# Mutating a nanobody against a putative ATP-dependent zinc protease domain

The nanobody covered a patch of target strands and loops where valines, a proline and a tryptophan lay among charged side chains, and where a strand edge offered backbone hydrogen bonds. The target was a putative ATP-dependent zinc protease domain-containing protein from unclassified Tectomicrobia.

Target sequence: MKGSLLAASLAALLHLAAAAAEKRVIGGVEEVILLPWGVRLPARIDTGAAGSSLDAREVRVAGKEVELRLAPEFGGRTMRLPILRWRTIKTPEGKGRRPVVRLEVCLGPERIVTEVNINDRSDLEHPFLAGRNLLAGRFVVDAERRQILPPQCPLGPRPR

Starting nanobody: QVQLQESGGGLVQAGGSLRLSCAASGNVFSIIFMGWYRQAPGKERELVAGIWIDGGPDYADSVKGRFTISRDNAKNTVYLQMNSLKPEDTAVYYCAVSTSFHATGVSSAQYWGQGTQVTVSS

In silico complex, binder last:
Amino acid sequence: MKGSLLAASLAALLHLAAAAAEKRVIGGVEEVILLPWGVRLPARIDTGAAGSSLDAREVRVAGKEVELRLAPEFGGRTMRLPILRWRTIKTPEGKGRRPVVRLEVCLGPERIVTEVNINDRSDLEHPFLAGRNLLAGRFVVDAERRQILPPQCPLGPRPR
Amino acid sequence: QVQLQESGGGLVQAGGSLRLSCAASGNVFSIIFMGWYRQAPGKERELVAGIWIDGGPDYADSVKGRFTISRDNAKNTVYLQMNSLKPEDTAVYYCAVSTSFHATGVSSAQYWGQGTQVTVSS
Repeated sequence: MKGSLLAASLAALLHLAAAAAEKRVIGGVEEVILLPWGVRLPARIDTGAAGSSLDAREVRVAGKEVELRLAPEFGGRTMRLPILRWRTIKTPEGKGRRPVVRLEVCLGPERIVTEVNINDRSDLEHPFLAGRNLLAGRFVVDAERRQILPPQCPLGPRPR
Repeated sequence: QVQLQESGGGLVQAGGSLRLSCAASGNVFSIIFMGWYRQAPGKERELVAGIWIDGGPDYADSVKGRFTISRDNAKNTVYLQMNSLKPEDTAVYYCAVSTSFHATGVSSAQYWGQGTQVTVSS
């Protein structure tokens, strides 16, 4: 009994290791596409952040939705998104809150539906931050490289 | 472009109660946090209590259990019910709003009322 259990456990561990080794390599900055609008944004790839964020302008809350405008450099699109919840943040200055929304994001070949907090600060260079909720299980980051995996997703509605 | 109108301050004996109100007008849909700050002579202005856009309250430790923040959304008005007042609650009380998601600190408040004096006598 003991030898058979050890062999089975080792085989399971080897399968997990093989799956992890097939992750795609991305750089520290990559382009993403926000679906369904097809908006292209440069994204900072940040393994140190648990969640992803979108920097926007003219952010305001209307009922259960957040309204925002992307910077003119990124097309200036106005978007209205349902708020899933509010995330409390702590800073040296006090406490803050950010609305959390659901977005479909194209990163490399992957279309990923994930949670994104909306930030009213503007990062003019990289308005999207891709955190671990986008990266985990899918990507390995090479901090020395940039823009090595362009978006390659089908952009139409998902098949049923 | 938020305007704030405060009312309700005054003189009260220790152990008494006061209710402050702050009515907001203008671009009220941009308000993320609305609250009360106080400044006693010789001290820095500090948060007393406030209410987040999602309805969650926030209180300074020194007033928990004695003060209650509430909001009337139809009137865009926040109320601070101050019970069991102590002489150390004596201060000018300011209503303030933040349109920023980032902080409740004094430096993050963008629009301020004129202040109302609260004096608690022994």

The binder's CDR2 loop initially lay against target Val61, Trp86 and Lys95 to Arg97, while CDR3 paired with the backbone of Lys95 and Arg97 and reached Asp120 and Arg121. Numbering is sequential along each chain and follows no antibody scheme.

All structures and binding changes were computed, not measured. Each mutant was made from, and compared with, the best design so far, called the template.

## 1. F101L

F101L, in CDR3, outperformed the starting design in silico and became the template. Leucine kept the backbone hydrogen bond with target Arg97 and stayed against Pro99 and Asp120. It gave up the ring's contacts with Val59, Trp86 and Arg98, but met Asn119 and hydrogen-bonded to Asp120 through its backbone. A smaller hydrophobic side chain may have let the loop settle better.

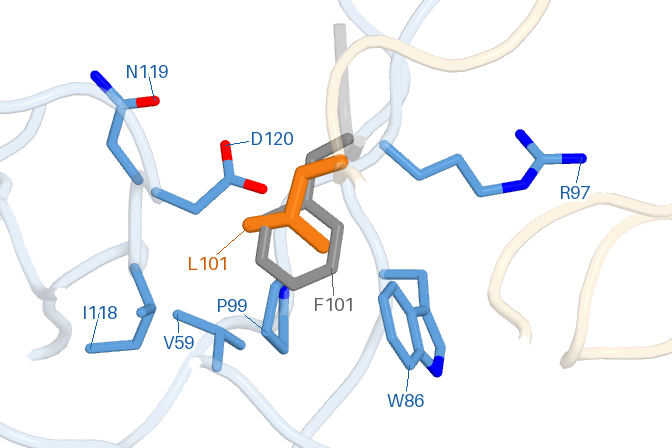
F101L, with the old side chain in gray, the new one in orange, and target residues including Val59, Trp86, Pro99 and Asp120 in blue. Each close-up shows one of several predicted models, with close polar atoms joined by dashes; some don't hold up in repeat predictions, and the text doesn't count them.

## 2. S100N

S100N, in CDR3, left predicted binding about the same and was not kept. Serine and asparagine both only grazed target Asp120, so the amide found no new partner.

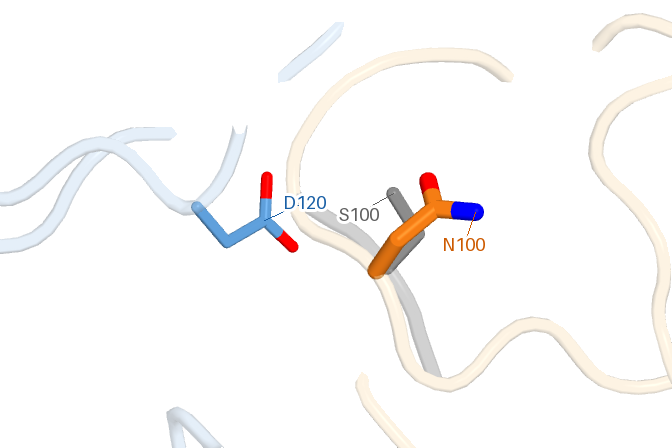
S100N beside target Asp120.

## 3. T104S

The CDR3 mutant T104S was expected to be a stronger binder and was carried forward. Serine, which lacks threonine's methyl group, preserved the backbone pairing with target Lys95 but lost the side-chain hydrogen bond to that residue's backbone. These contacts did not explain the gain.

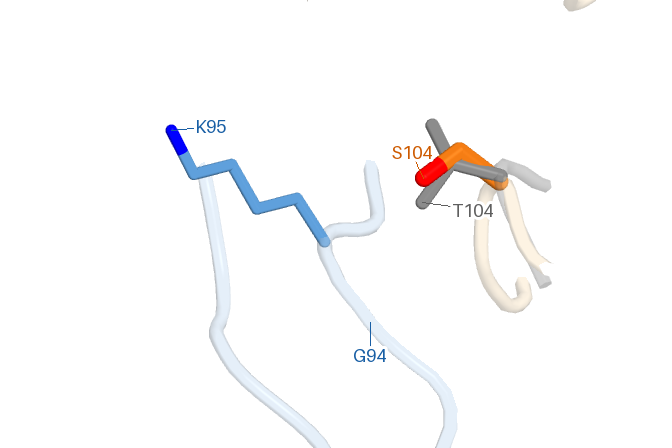
T104S with target Gly94 and Lys95.

## 4. H102Y

H102Y, in CDR3, underperformed in silico and was dropped. Histidine had paired its backbone with target Gly96, rested against Asp120 and Arg121, and hydrogen-bonded to Arg121. Tyrosine merely leaned on Arg121, suggesting that nothing replaced the lost polar contacts in this template.

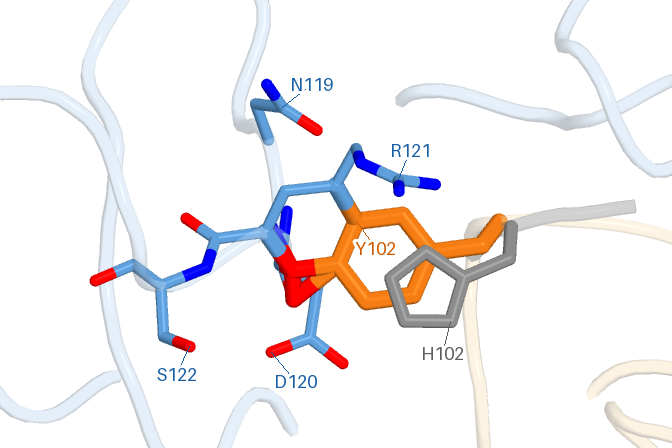
H102Y near target Asn119, Asp120, Arg121 and Ser122.

## 5. F29V

With F29V in CDR1, the mutant performed much like the template in silico and was set aside. Phenylalanine had brushed target Arg60 and Val61, and valine was similarly loose against Val61, Ala62 and Gly63. Binder Leu101 also lost its packing against target Arg97, at no evident cost.

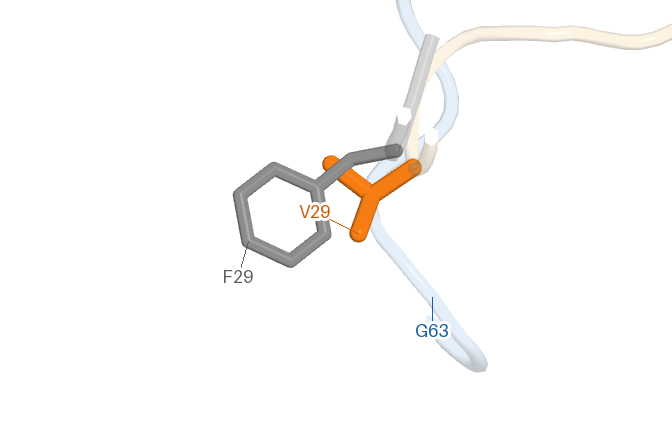
F29V near target Gly63, with the old binder laid onto the new pose.

## 6. D54Q+S100A

D54Q+S100A, spanning CDR2 and CDR3, was expected to be a far weaker binder and was discarded. In the template, binder Asp54 lay against target Trp86 and formed a salt bridge with Arg97, whereas Ser100 hardly reached target Asp120. The mutant could not be placed reliably. Loss of the negative charge was a plausible cause, although neither mutation was tested alone.

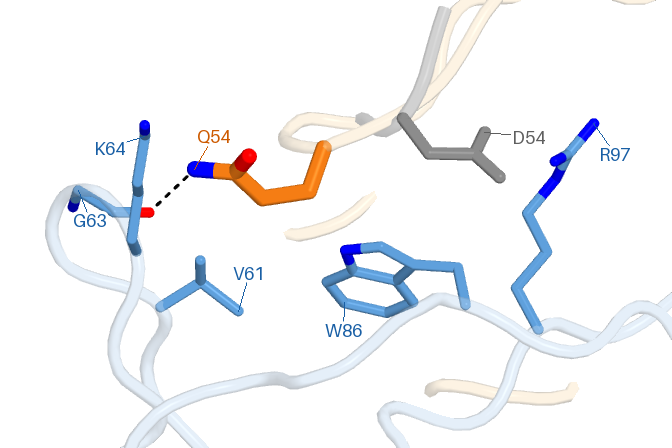
D54Q among target residues including Val61, Trp86 and Arg97.

## 7. D58G

D58G, in CDR2, was expected to be a weaker binder, so the template stood. Asp58 had formed a salt bridge with target Lys95 in the starting design, though it only skimmed that lysine in this template. Glycine made no lasting contact. Lost charge attraction or a more flexible backbone might have been responsible.

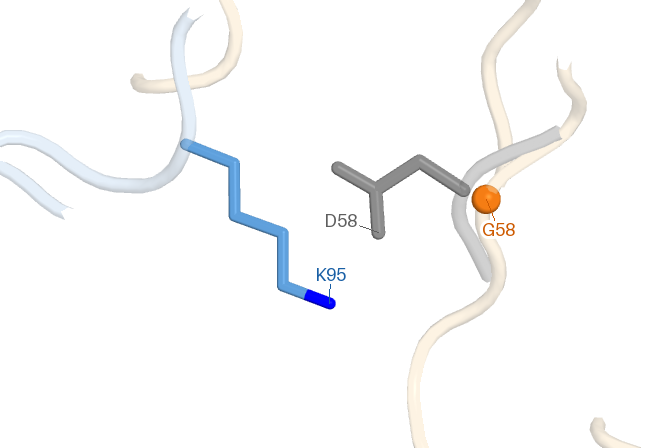
D58G beside target Lys95.

## 8. I53W

The CDR2 mutation I53W underperformed by a wide margin in silico and was rejected. Isoleucine had nestled against target Val61 and Trp86, while the mutant gave no dependable binding pose. Tryptophan is also hydrophobic, so its bulk and shape were the likelier problem.

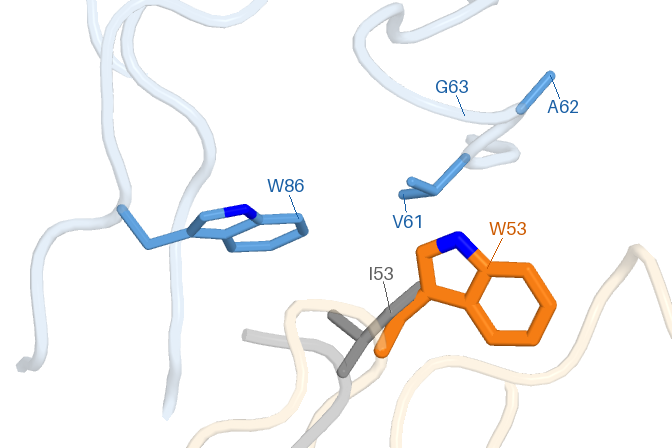
I53W with target Val61, Ala62, Gly63 and Trp86.

## 9. G56N

G56N, also in CDR2, outperformed the template in silico and was kept. Glycine had scarcely met target Arg97, whereas asparagine packed against it. The added side chain probably helped enclose an arginine already held by binder Trp52 and Asp54.

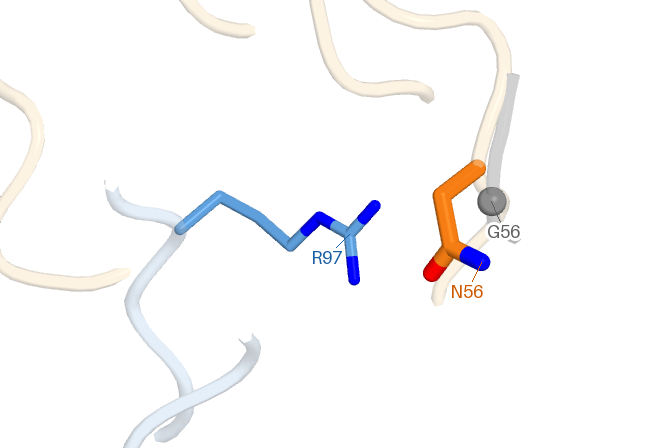
G56N beside target Arg97.

## 10. S100Q+L101E

The CDR3 pair S100Q+L101E was expected to give a much weaker binder and was dropped. Binder Ser100 had been marginal, but Leu101 had sat among target Val59, Arg97, Pro99, Ile118, Asn119 and Asp120. No trustworthy pose emerged for the mutant. A carboxylate would probably be costly in this partly hydrophobic pocket beside an aspartate, though a contribution from S100Q could not be excluded.

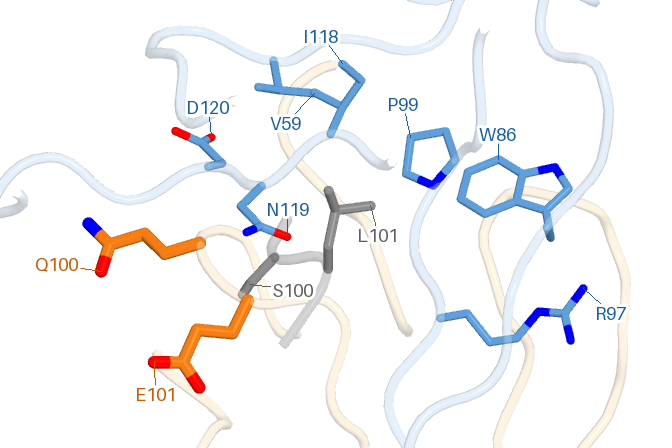
S100Q+L101E with target residues including Val59, Pro99, Ile118 and Asp120.

## 11. S100N

On the updated template, S100N again made little difference in silico and was not adopted. Its contact with target Asp120 remained faint. Elsewhere, binder Ala103 gained packing against target Gly94, while binder Leu101 lost its packing against Arg97.

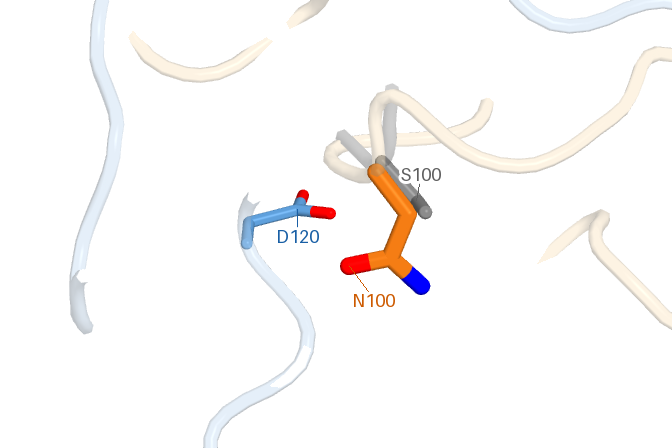
S100N near target Asp120.

## 12. N56D+H102N

N56D+H102N, in CDR2 and CDR3, roughly matched the template in silico and was not kept. Binder Asp56 stayed against target Arg97 and formed a salt bridge with Lys95, which also gained a hydrogen bond from the backbone of binder Pro57. However, binder Asp58 lost its own bridge to that lysine.

Binder Asn102 hydrogen-bonded to target Asn119 and Asp120 but lacked histidine's bonds to the Gly96 and Arg121 backbones. Gains and losses may have cancelled.

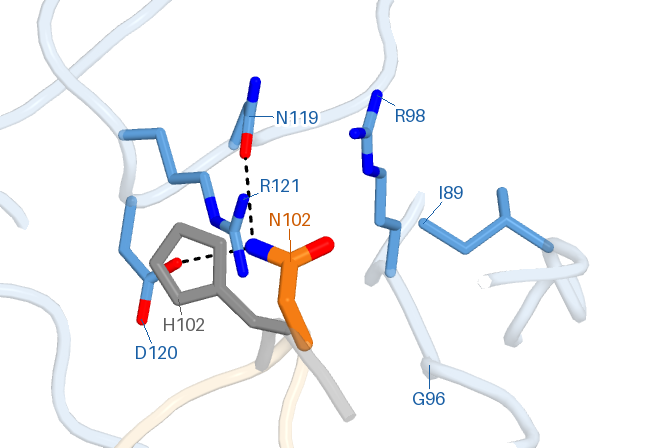
H102N with target residues including Gly96, Asn119, Asp120 and Arg121.

## 13. H102Y

H102Y was this time predicted to bind about as well as the template, which stayed unchanged. Tyrosine gave up histidine's contacts with target Gly96, Asp120 and Arg121 and lay against Glu93. The backbones of binder Tyr102 and Leu101 both gained hydrogen bonds to target Arg98, perhaps supplying the compensation missing in mutant 4.

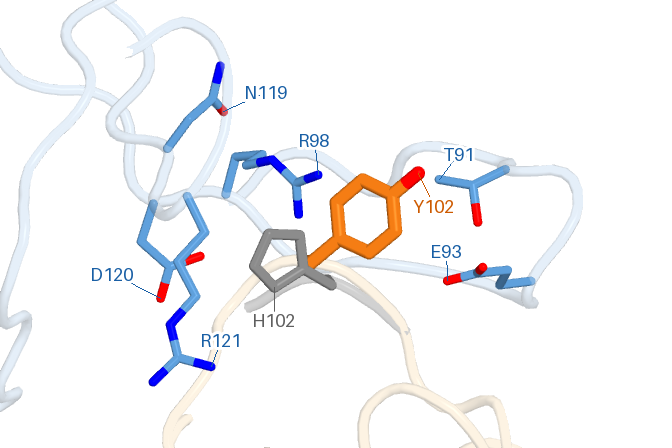
H102Y with target residues including Glu93, Arg98, Asp120 and Arg121.

## 14. A103G+S107T

A103G+S107T, in CDR3, was expected to be a stronger binder and became the template. Binder Ala103 had rested on target Glu93, whereas glycine only brushed Lys95. Binder position 107 touched Glu93 lightly before and after. The contacts did not account for the improvement, and this mutant could not separate the two mutations.

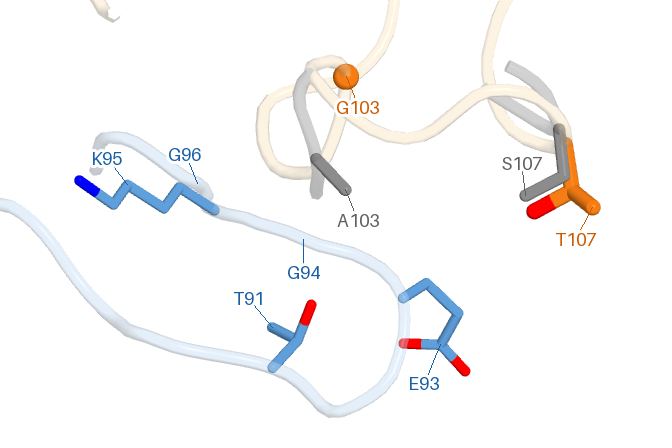
A103G+S107T near target Thr91, Glu93, Gly94, Lys95 and Gly96.

## 15. D54F

D54F, in CDR2, underperformed heavily in silico and was discarded. Aspartate had still engaged target Trp86 and Arg97, and the mutant had no reliable placement. Phenylalanine can in principle stack on either residue but cannot form a salt bridge. Together with mutant 6, this suggested a need for a small, acidic side chain.

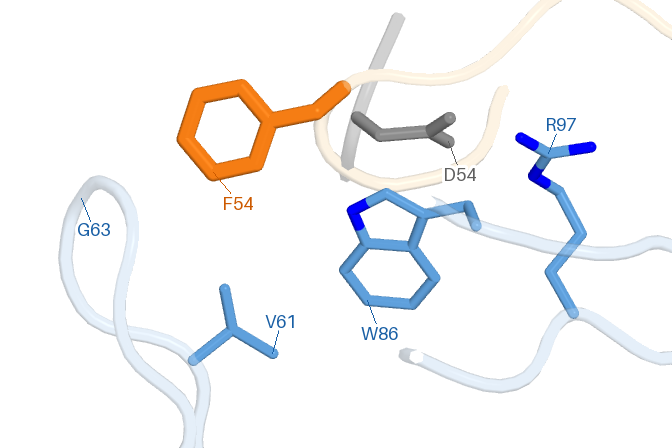
D54F near target Val61, Gly63, Trp86 and Arg97, with the mutant laid onto the template's pose.

## 16. S100N+A109L

The CDR3 mutant S100N+A109L outperformed the template in silico and replaced it. Binder Asn100 only grazed target Arg60 and Asp120, and position 109 had no persistent target contact as alanine or leucine. Binder Thr107, however, gained packing and a backbone hydrogen bond with target Glu93. An indirect effect on loop shape was possible, but neither mutation was isolated on this template.

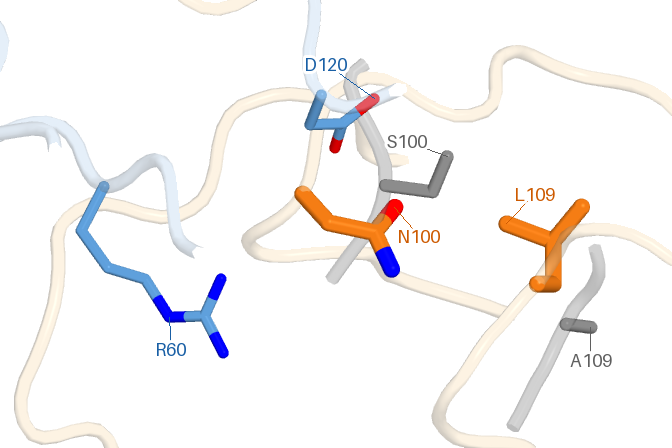
S100N+A109L with target Arg60 and Asp120.

## 17. T107S

The CDR3 reversion T107S was about neutral in silico, and threonine stayed. Serine kept the backbone and side-chain hydrogen bonds to target Glu93 and lost only the packing, so the methyl group seemed dispensable. This pointed tentatively to A103G in mutant 14, although the background had since changed.

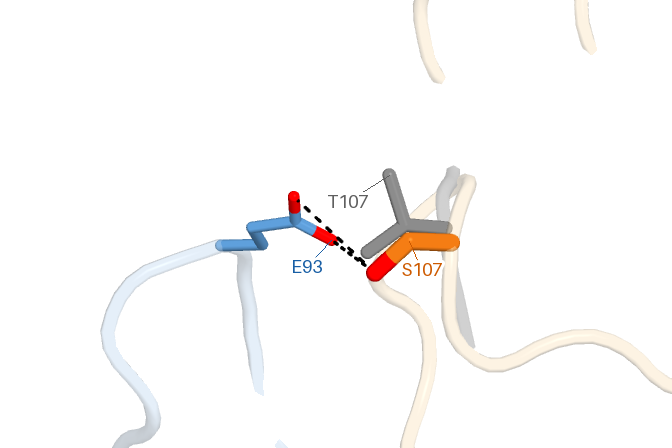
T107S beside target Glu93.

## The final design

The best design was mutant 16, carrying G56N+S100N+F101L+A103G+T104S+S107T+A109L. It was expected to be a far stronger binder than the starting nanobody, and its interface was predicted with confidence.

Final sequence: QVQLQESGGGLVQAGGSLRLSCAASGNVFSIIFMGWYRQAPGKERELVAGIWIDGNPDYADSVKGRFTISRDNAKNTVYLQMNSLKPEDTAVYYCAVSTNLHGSGVTSLQYWGQGTQVTVSS

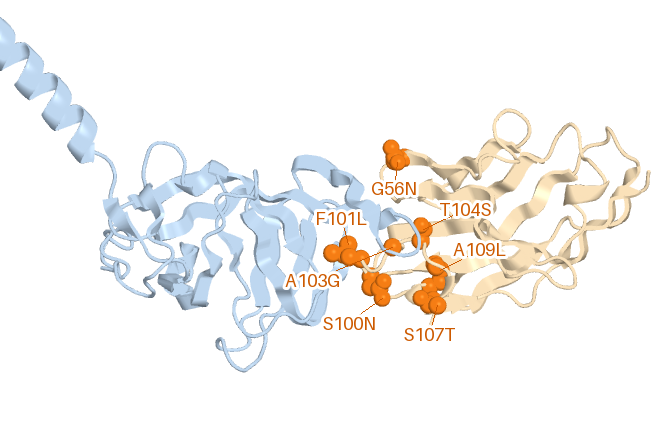
The final complex, with the target in pale blue, the binder in pale orange and the side chains that differ from the start as orange spheres.

## What the predictions favored

In the binder's CDR2, the predictions favored Ile53 against target Trp86, acidic residues at 54 and 58 facing Arg97 and Lys95, and asparagine over glycine at 56. Binder Trp52 covered target Lys95 to Arg97, and Ser30 and Ile32 of CDR1 met target Val61, but these positions were never varied.

In CDR3, they favored a medium-sized hydrophobic residue at 101, beside target Val59 and Pro99, and serine at 104, pairing with the Lys95 backbone. Either serine or threonine at 107 could hydrogen-bond to target Glu93. Binder Asn100, Gly103 and Leu109 arrived in paired mutations, so their individual value remained uncertain. Position 29 tolerated valine, while tolerance at 102 depended on the background.

The predictions argued against removing the binder's negative charge at 54 or 58, placing a bulky ring at 53 or 54 and, less certainly, introducing an acid at 101.